Minibinder design against a recombinase family protein

The target was a recombinase family protein from Alphaproteobacteria.

Target sequence: MIIGVARTSTLEQVAGLEAQVRQLEEYGCERVYQEQVSSVGERVKLEEALGSLRADDKLVVTKLDRLARSVQHLGQIIDRVNSAGASLVILDMGGTAVDTSNATGKLILNVMSSVSQFEREMMLERQT

Starting binder sequence: MLEQFKALTKREQKKAIRILKFIVQEWEDGARKSTDKLEIRMLRNRARKAKAIIAEFEAVYNQ

Predicted complex (target, then binder):
């Protein structure tokens, strides 16, 4: 199943949310979870979408900031998507699409994972 | 990761570099906006490490 997630801030108008939903439906999303919350607000609909993922599903968003509040949060979401056997699609990431099911997307994941590796070691050193 | 990058087509290599540079920009922007000293250090360290990886990829791409 191709599942979309749309988000607008409480400061944005509903028309922006409707535009995201239209873009996701045009991509081929069969279900779209939508919410109007701040970037740091509780993401009830995102959690529902993630909990619904099955193997070979795709989770689709129009832009990174509609999915995650930070690149760290994105990493956590990607881990959940991969654990379900699904893939993530971001339609516009710096002017181009990212799909974690293809070779380019997998490389990007590996780079992001690699550059975060030593953070855990730094935290352990500080606890001593 | 360099072997993964080398296995991409030239078109895919160009796209990967573009996306990675966008991510680095997002980390640097996050570090400028943050008030948490640990977060700032983490984001800058990530950006620095990613830039080094991008430089290796660019060296291969430009050959």
């Amino acid at each position: 199943m191709i599942i979309g997630v749309a988000r607008t801030s409480t400061l944005e108008q509903v028309a922006g949310l409707e535009a995201q939903v239209r873009q996701l439906e045009e991509y081929g999303c069969e279900r779209v979870y939508q919410e109007q919350v701040s970037s740091v607000g509780e993401r009830v609909k995102l959690e529902e979408a993630l909990g619904s993922l099955r193997a070979d599903d795709k989770l689709v968003v129009t832009k990174l900031d509609r999915l995650a509040r930070s690149v760290q949060h994105l990493g956590q979401i990607i881990d959940r998507v991969n654990s379900a056997g699904a893939s993530l699609v971001i339609l516009d990431m710096g002017g181009t699409a990212v799909d974690t099911s293809n070779a380019t997307g997998k490389l990007i994941l590996n780079v992001m994972s690699s550059v975060s590796q030593f953070e855990r070691e730094m935290m352990l050193e500080r606890q001593t | 990761m360099l072997e993964q990058f080398k296995a991409l087509t030239k078109r895919e290599q160009k796209k990967a570099i573009r996306i990675l540079k966008f991510i680095v920009q997002e980390w640097e922007d996050g570090a400028r906006k943050s008030t948490d000293k640990l977060e700032i250090r983490m984001l800058r360290n990530r950006a620095r490490k990613a830039k080094a990886i991008i430089a290796e990829f660019e060296a291969v791409y430009n050959q």

Every structure and every effect on binding described here was computed, not measured.

The first step, p.Phe22Trp in the binder's second helix, left predicted affinity about the same. Tryptophan lay against the target's loop residues Met93 and Gly94, as phenylalanine had, and binder Arg18 gained a hydrogen bond to the Gly94 backbone. The loop apparently had room for a larger aromatic ring but did not reward it. The starting design remained the reference.

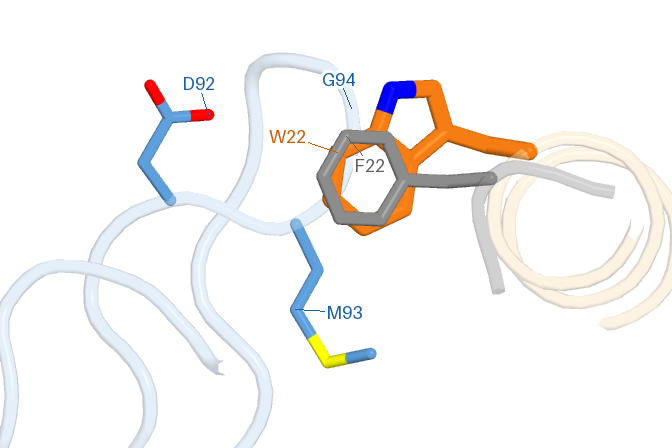
The substitution p.Phe22Trp near target Asp92, Met93 and Gly94, with the old side chain in gray, the new one in orange and target residues in blue. In every panel, a dashed line is a polar contact in that particular model; the description keeps to bonds found in a majority of the models.

With p.Ala50Asp, in the third helix, the design was predicted to bind better. Alanine had only grazed target Val115, and aspartate only grazed Val111. The binder's Arg46, however, gained a hydrogen bond to the backbone of target Met112, and both it and Leu43 now met target Val71, while binder Met1, Trp27 and Phe57 gave up some packing. Since aspartate sat one helical turn from Arg46, its negative charge may have helped position that arginine. This design became the reference.

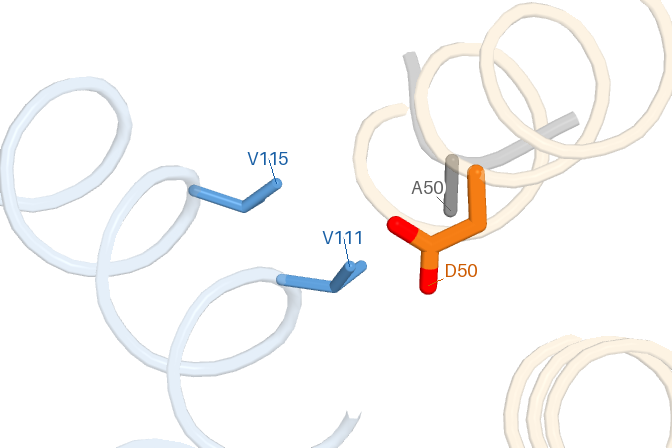
Position 50 of the binder with p.Ala50Asp, beside target Val111 and Val115.

The next step combined p.Ala16Met, p.Trp27Tyr and p.Phe57Val, and the modelled interaction became much weaker. Methionine pressed against target Thr104 and Leu107, which alanine had only brushed, and tyrosine kept the contact with target Val71. Valine no longer reached target Leu107 as Phe57 had. The binder's N-terminus also loosened: Met1 left target Val111, Gln4 lost its hydrogen bond to Asn110, and Phe5 left Leu107, although binder Leu8 moved onto it. Crowding at position 16 and lost bulk at 57 were both plausible causes, but could not be separated. The reference was kept.

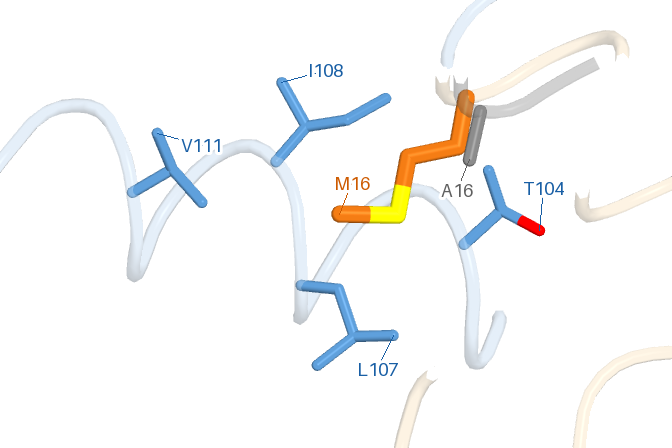
The p.Ala16Met site with target Thr104, Leu107, Ile108 and Val111.

Predicted affinity was far lower for p.Ala16Leu, p.Phe22Trp and p.Glu39Lys together, and none was kept. The model could not place this binder reliably, so there were no new contacts to read. Trp22 had been tolerated alone, which cast suspicion on the added bulk at position 16, facing the target helix, or the charge reversal at position 39, at the fringe near target Ser70.

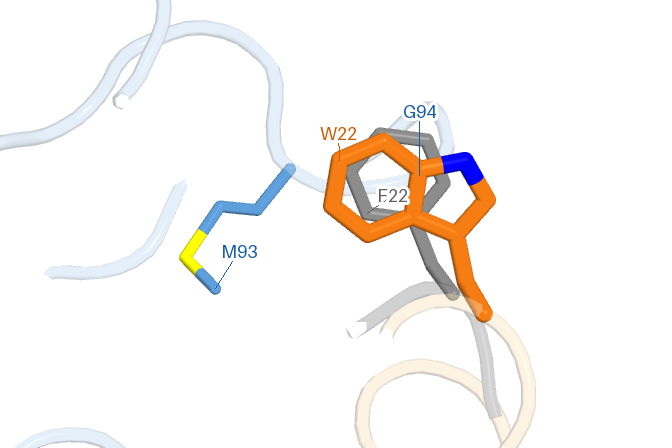
The p.Phe22Trp site with target Met93 and Gly94.

The substitution p.Arg46Thr was predicted to bind worse and was set aside. Arginine had packed against target Val71 and Glu119, formed a salt bridge with Glu119 and donated a hydrogen bond to the Met112 backbone. Threonine touched target Val71 and Val115 and hydrogen-bonded to Glu119, but lacked the charge for the salt bridge and lost the backbone bond. Binder Leu43 also left Val71. In this setting, the short side chain seemed an incomplete replacement.

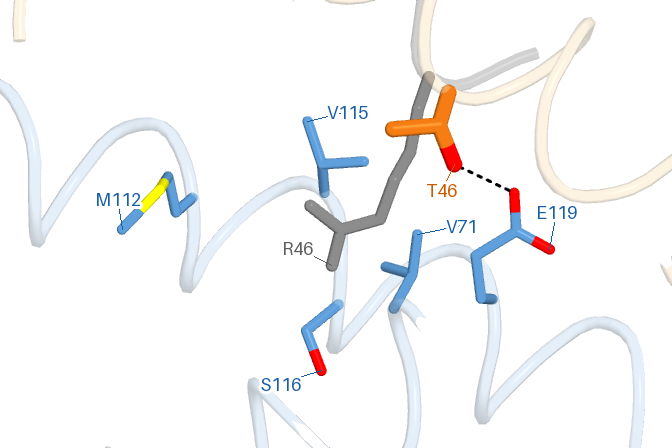
The substitution p.Arg46Thr among target Val71, Met112, Val115, Ser116 and Glu119.

The modelled interaction also weakened with p.Asp50Leu, so Asp50 stayed. Leucine made only glancing contact with target Val111 and Val115. Binder Met1, Trp27 and Phe57 recovered the packing they had had with Ala50, but Arg46 lost its hydrogen bond to the target's Met112 backbone. That supported the idea that aspartate worked through Arg46, and suggested that a larger hydrophobic side chain here had little to grip.

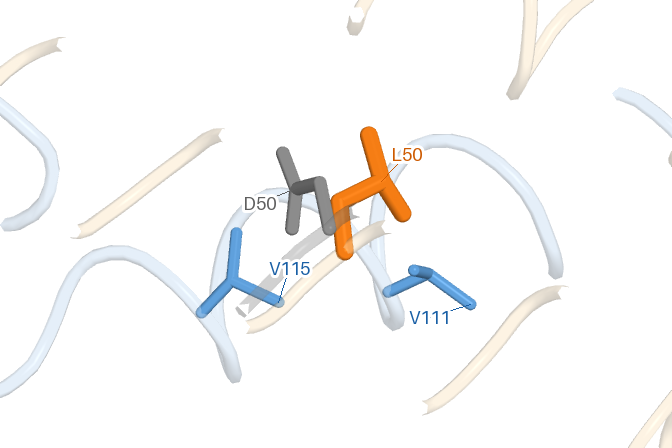
The substitution p.Asp50Leu next to target Val111 and Val115.

For p.Met42Thr, in the third helix, predicted affinity was lower, and the reference was unchanged. Methionine had spanned target Gln72, Glu119 and Met123, whereas threonine reached only Glu119. Binder Leu43 lost its packing against target Val71, as did Arg46 against Glu119. A small, polar side chain may have supplied too little nonpolar surface to support this part of the interface.

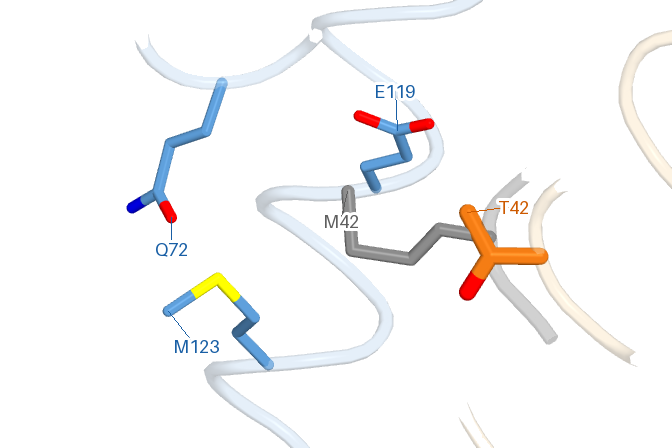
The substitution p.Met42Thr with target Gln72, Glu119 and Met123.

Introducing p.Leu38Val made no appreciable difference to predicted binding, and it was not carried forward. In the reference, Leu38 had no lasting contact with the target. Valine settled against target Met122 and Arg126, while farther along the third helix binder Ile53 lost contact with target Val111. The changes may have offset one another, or this edge of the interface may have mattered little.

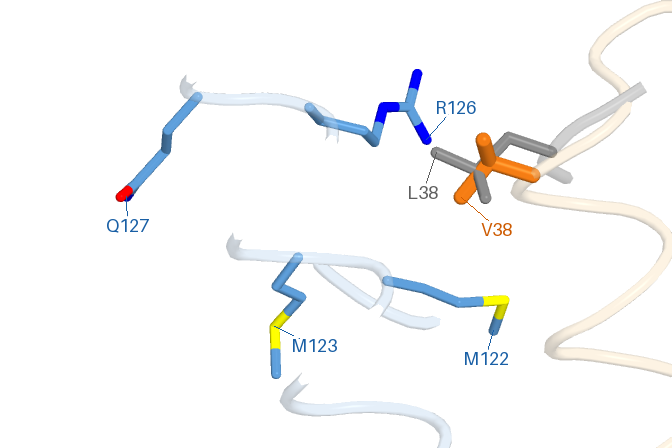
The substitution p.Leu38Val near target Met122, Met123, Arg126 and Gln127.

The design carrying p.Phe5Leu, in the first helix, was predicted to bind worse and was dropped. Both side chains rested on target Leu107, so the contacts did not explain the difference. The broader aromatic ring may have covered that leucine more fully or supported the binder's own fold better.

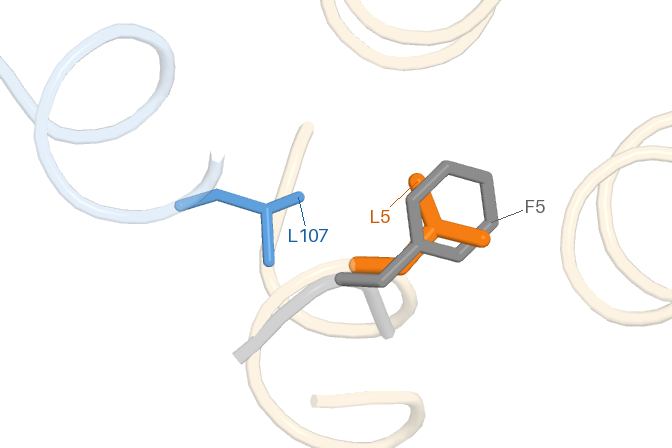
The substitution p.Phe5Leu beside target Leu107.

With p.Ala16Trp, predicted affinity was much lower, and the reference stood. Alanine in the second helix had sat just within reach of target Thr104, Leu107 and Ile108; with tryptophan, no dependable bound arrangement emerged. The likely reason was lack of room between the helices, which also fitted the earlier combinations containing methionine or leucine here. Light contact evidently did not imply an empty pocket.

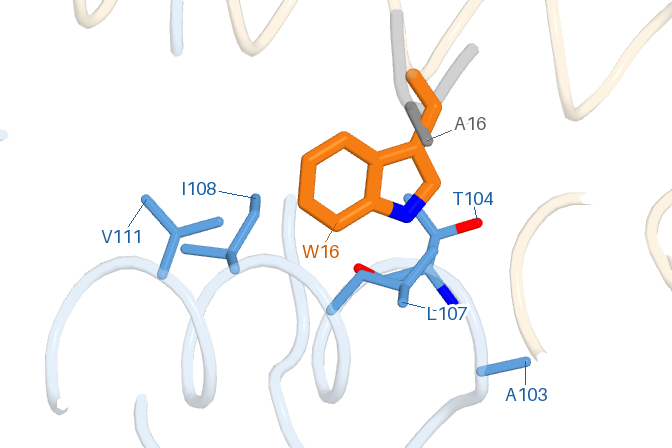
The substitution p.Ala16Trp facing target Ala103, Thr104, Leu107, Ile108 and Val111.

The modelled interaction was far weaker with p.Leu8Arg, in the loop after the first helix, and Leu8 was retained. Arginine still touched target Ala103, and the only contact lost was between binder Leu43 and target Val71, which hardly accounted for so large an effect. Placing a charge against a nonpolar patch, with no acidic partner, was a possible cost.

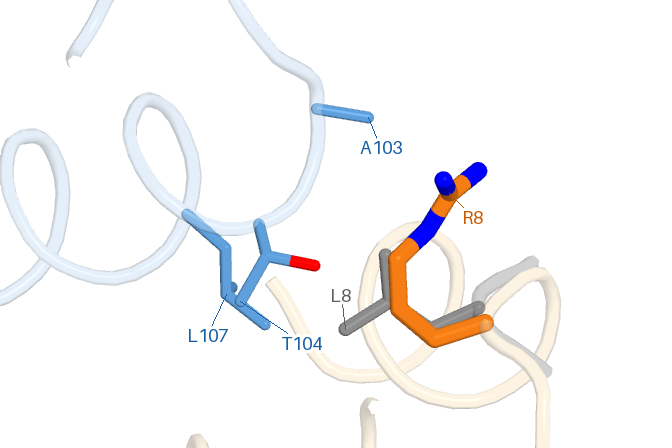
The substitution p.Leu8Arg near target Ala103, Thr104 and Leu107.

Predicted affinity was lower for p.Phe22Ile, which was likewise discarded. Isoleucine kept the contacts with target Met93 and Gly94, though binder Arg46 lost its packing against target Glu119. Taken with the neutral result for tryptophan, this suggested that a flat ring suited the loop, where glycine leaves the backbone exposed, better than a branched aliphatic side chain did.

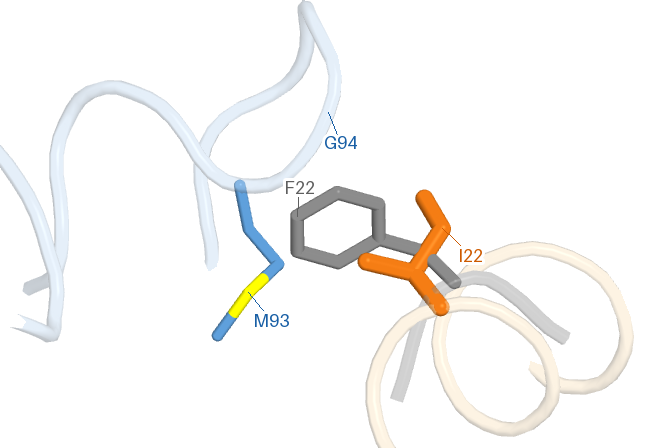
The substitution p.Phe22Ile against target Met93 and Gly94.

A step with p.Glu12Leu, p.Ile19Asn and p.Met42Arg was predicted to bind much worse, and the reference did not change. The complex could not be modelled with confidence. Binder Glu12 had only skimmed target Thr104, but Ile19 had nestled among target Thr96, Val98 and Ile108, and Met42 had lain across Gln72, Glu119 and Met123. A polar amide in the largely nonpolar site of Ile19 was a reasonable suspect, although no substitution here was tested alone.

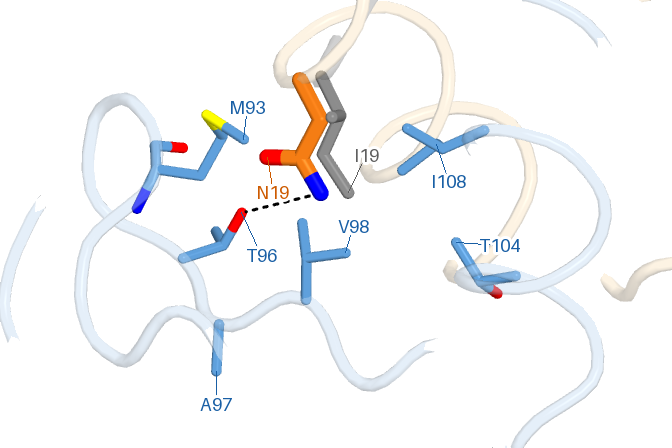
The p.Ile19Asn site with target Met93, Thr96, Ala97, Val98, Thr104 and Ile108.

The substitution p.Met42Ile strengthened the modelled interaction and gave a new reference. Isoleucine kept only target Glu119 among methionine's partners, and binder Ile53 lost contact with target Val111, so the contacts did not explain the gain. Threonine had reached the same target residue with the opposite outcome. Isoleucine may have differed by being wholly nonpolar, while also being less flexible than methionine.

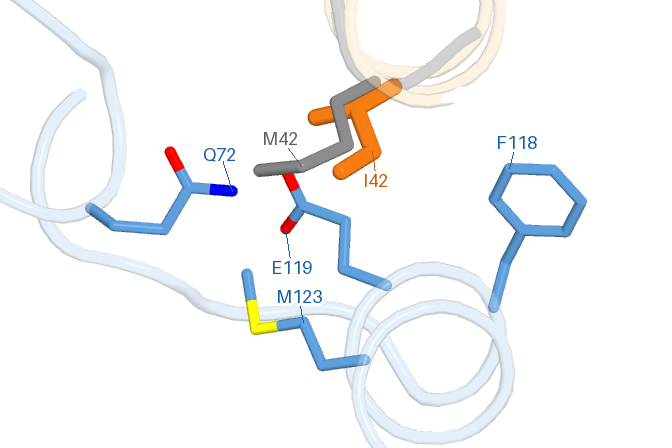
The substitution p.Met42Ile with target Gln72, Phe118, Glu119 and Met123.

Combining p.Phe22Tyr, p.Asn45Arg and p.Arg46Thr lowered predicted affinity, and none was adopted at this step. Tyrosine stayed on target Met93 and Gly94. In the third helix, Arg45 kept asparagine's contact with target Phe118 but exchanged a hydrogen bond to Ser116 for a salt bridge with Glu121. Thr46 touched only target Val115, giving up arginine's packing on Val71, its salt bridge with Glu119 and its backbone hydrogen bonds to Met112 and Ser114. Binder Asp36 and Leu38 also parted from target Arg126, and Arg41 from Phe118. The new salt bridge apparently did not cover these losses.

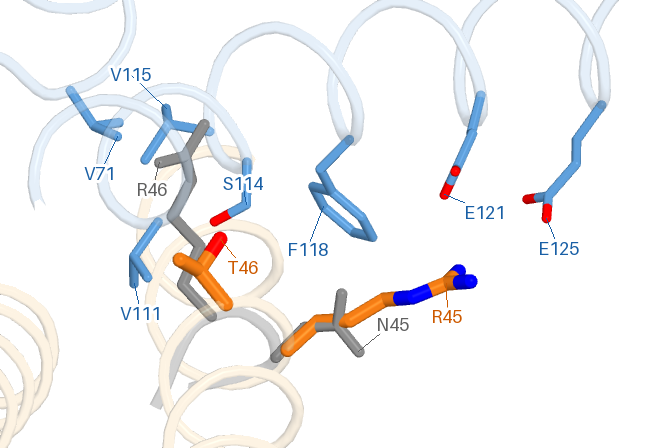
The substitutions p.Arg46Thr and p.Asn45Arg near target Val71, Val115, Phe118 and Glu121.

Made alone on the Ile42 reference, p.Arg46Thr was again predicted to bind worse and was not kept. Threonine met only target Val115, with none of arginine's polar bonds. Binder Ile53 regained target Val111, but binder Arg41 left Phe118, and binder Asn45 and Lys49 both lost target Ser116. With Asp50 present, removing Arg46 had now been unfavorable whether position 42 was methionine or isoleucine.

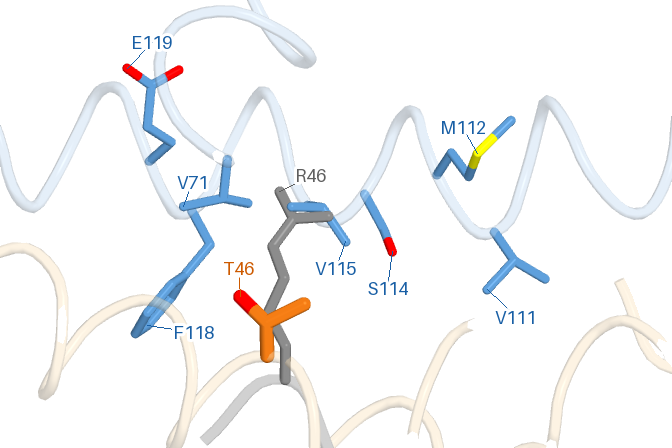
The substitution p.Arg46Thr with target Val71, Met112, Ser114, Val115 and Glu119.

With p.Asn45Arg, p.Arg46Thr and p.Asp50Ala together, predicted affinity was higher, and this design became the reference. Arg45 lay on target Phe118 and took over the salt bridge with Glu119, while Thr46 packed against Val71 and Val115. Ala50 again just grazed Val115. Binder Trp27 and Lys49 gained contact with target Val115, and binder Met1 with Ser114, whereas binder Asp36 and Leu38 withdrew from target Arg126, and Leu38 from Met122. Aspartate may have been useful only beside Arg46, becoming a liability near the target's valines without it. The earlier combination containing Arg45 and Thr46 had also carried Tyr22, however, so the gain could not be assigned to any single substitution.

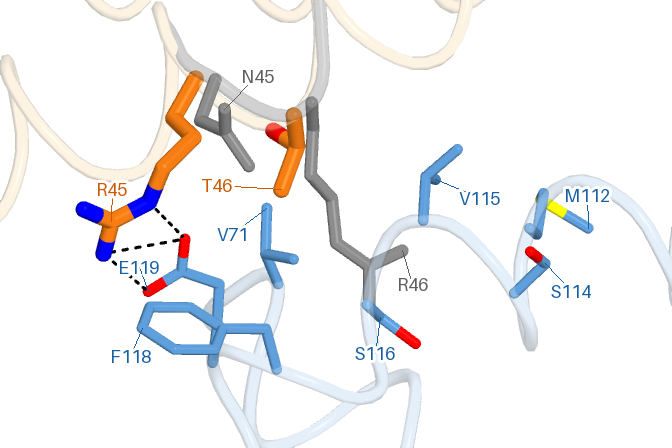
The substitutions p.Arg46Thr and p.Asn45Arg among target Val71, Val115, Ser116, Phe118 and Glu119.

That design was the best overall, with a confidently modelled interface and much higher predicted affinity than the start. It differed from the starting binder by p.Met42Ile, p.Asn45Arg and p.Arg46Thr, position 50 having returned to alanine.

Final binder sequence: MLEQFKALTKREQKKAIRILKFIVQEWEDGARKSTDKLEIRILRRTARKAKAIIAEFEAVYNQ

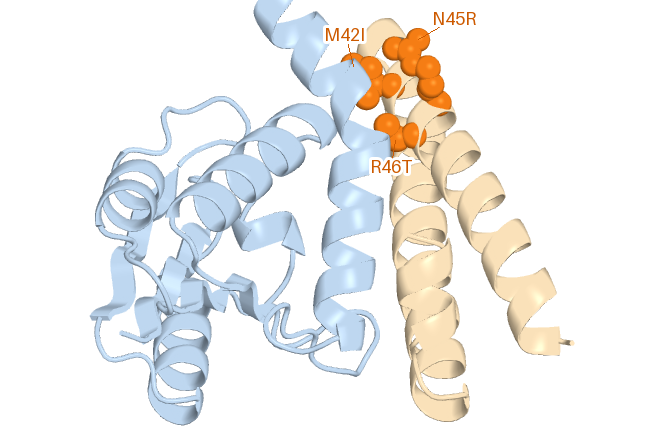
The whole final complex, with the target in pale blue, the binder in pale orange and side chains that differ from the start as orange spheres.

The predictions favored a binder that covered the target's nonpolar helical face, from Ala103 through Leu107, Ile108 and Val111 to Val115. Binder Met1, Phe5, Leu8, Ile19, Leu20, Ile23, Trp27, Ile53 and Phe57 supplied this cover, and Gln4 added a hydrogen bond to target Asn110, though most were never varied alone. The predictions preferred phenylalanine to leucine at binder position 5, leucine to arginine at 8, a small residue at 16, and an aromatic ring at 22 against target Met93 and Gly94.

Around target Val71, Phe118 and Glu119, they favored a branched hydrophobic residue at binder position 42 and an arginine able to pair with Glu119. That arginine could be Arg46 accompanied by Asp50 or, better still in the models, Arg45 accompanied by Thr46 and Ala50, so these positions were best treated as a group. Extra contact near target Arg126 brought no evident benefit. The changes to avoid, by these predictions, were bulk at binder position 16, positive charge at 8, threonine at 42, leucine in place of Asp50, removal of Arg46 while Asp50 remained and, less certainly, a polar residue at 19 or a smaller one at 57.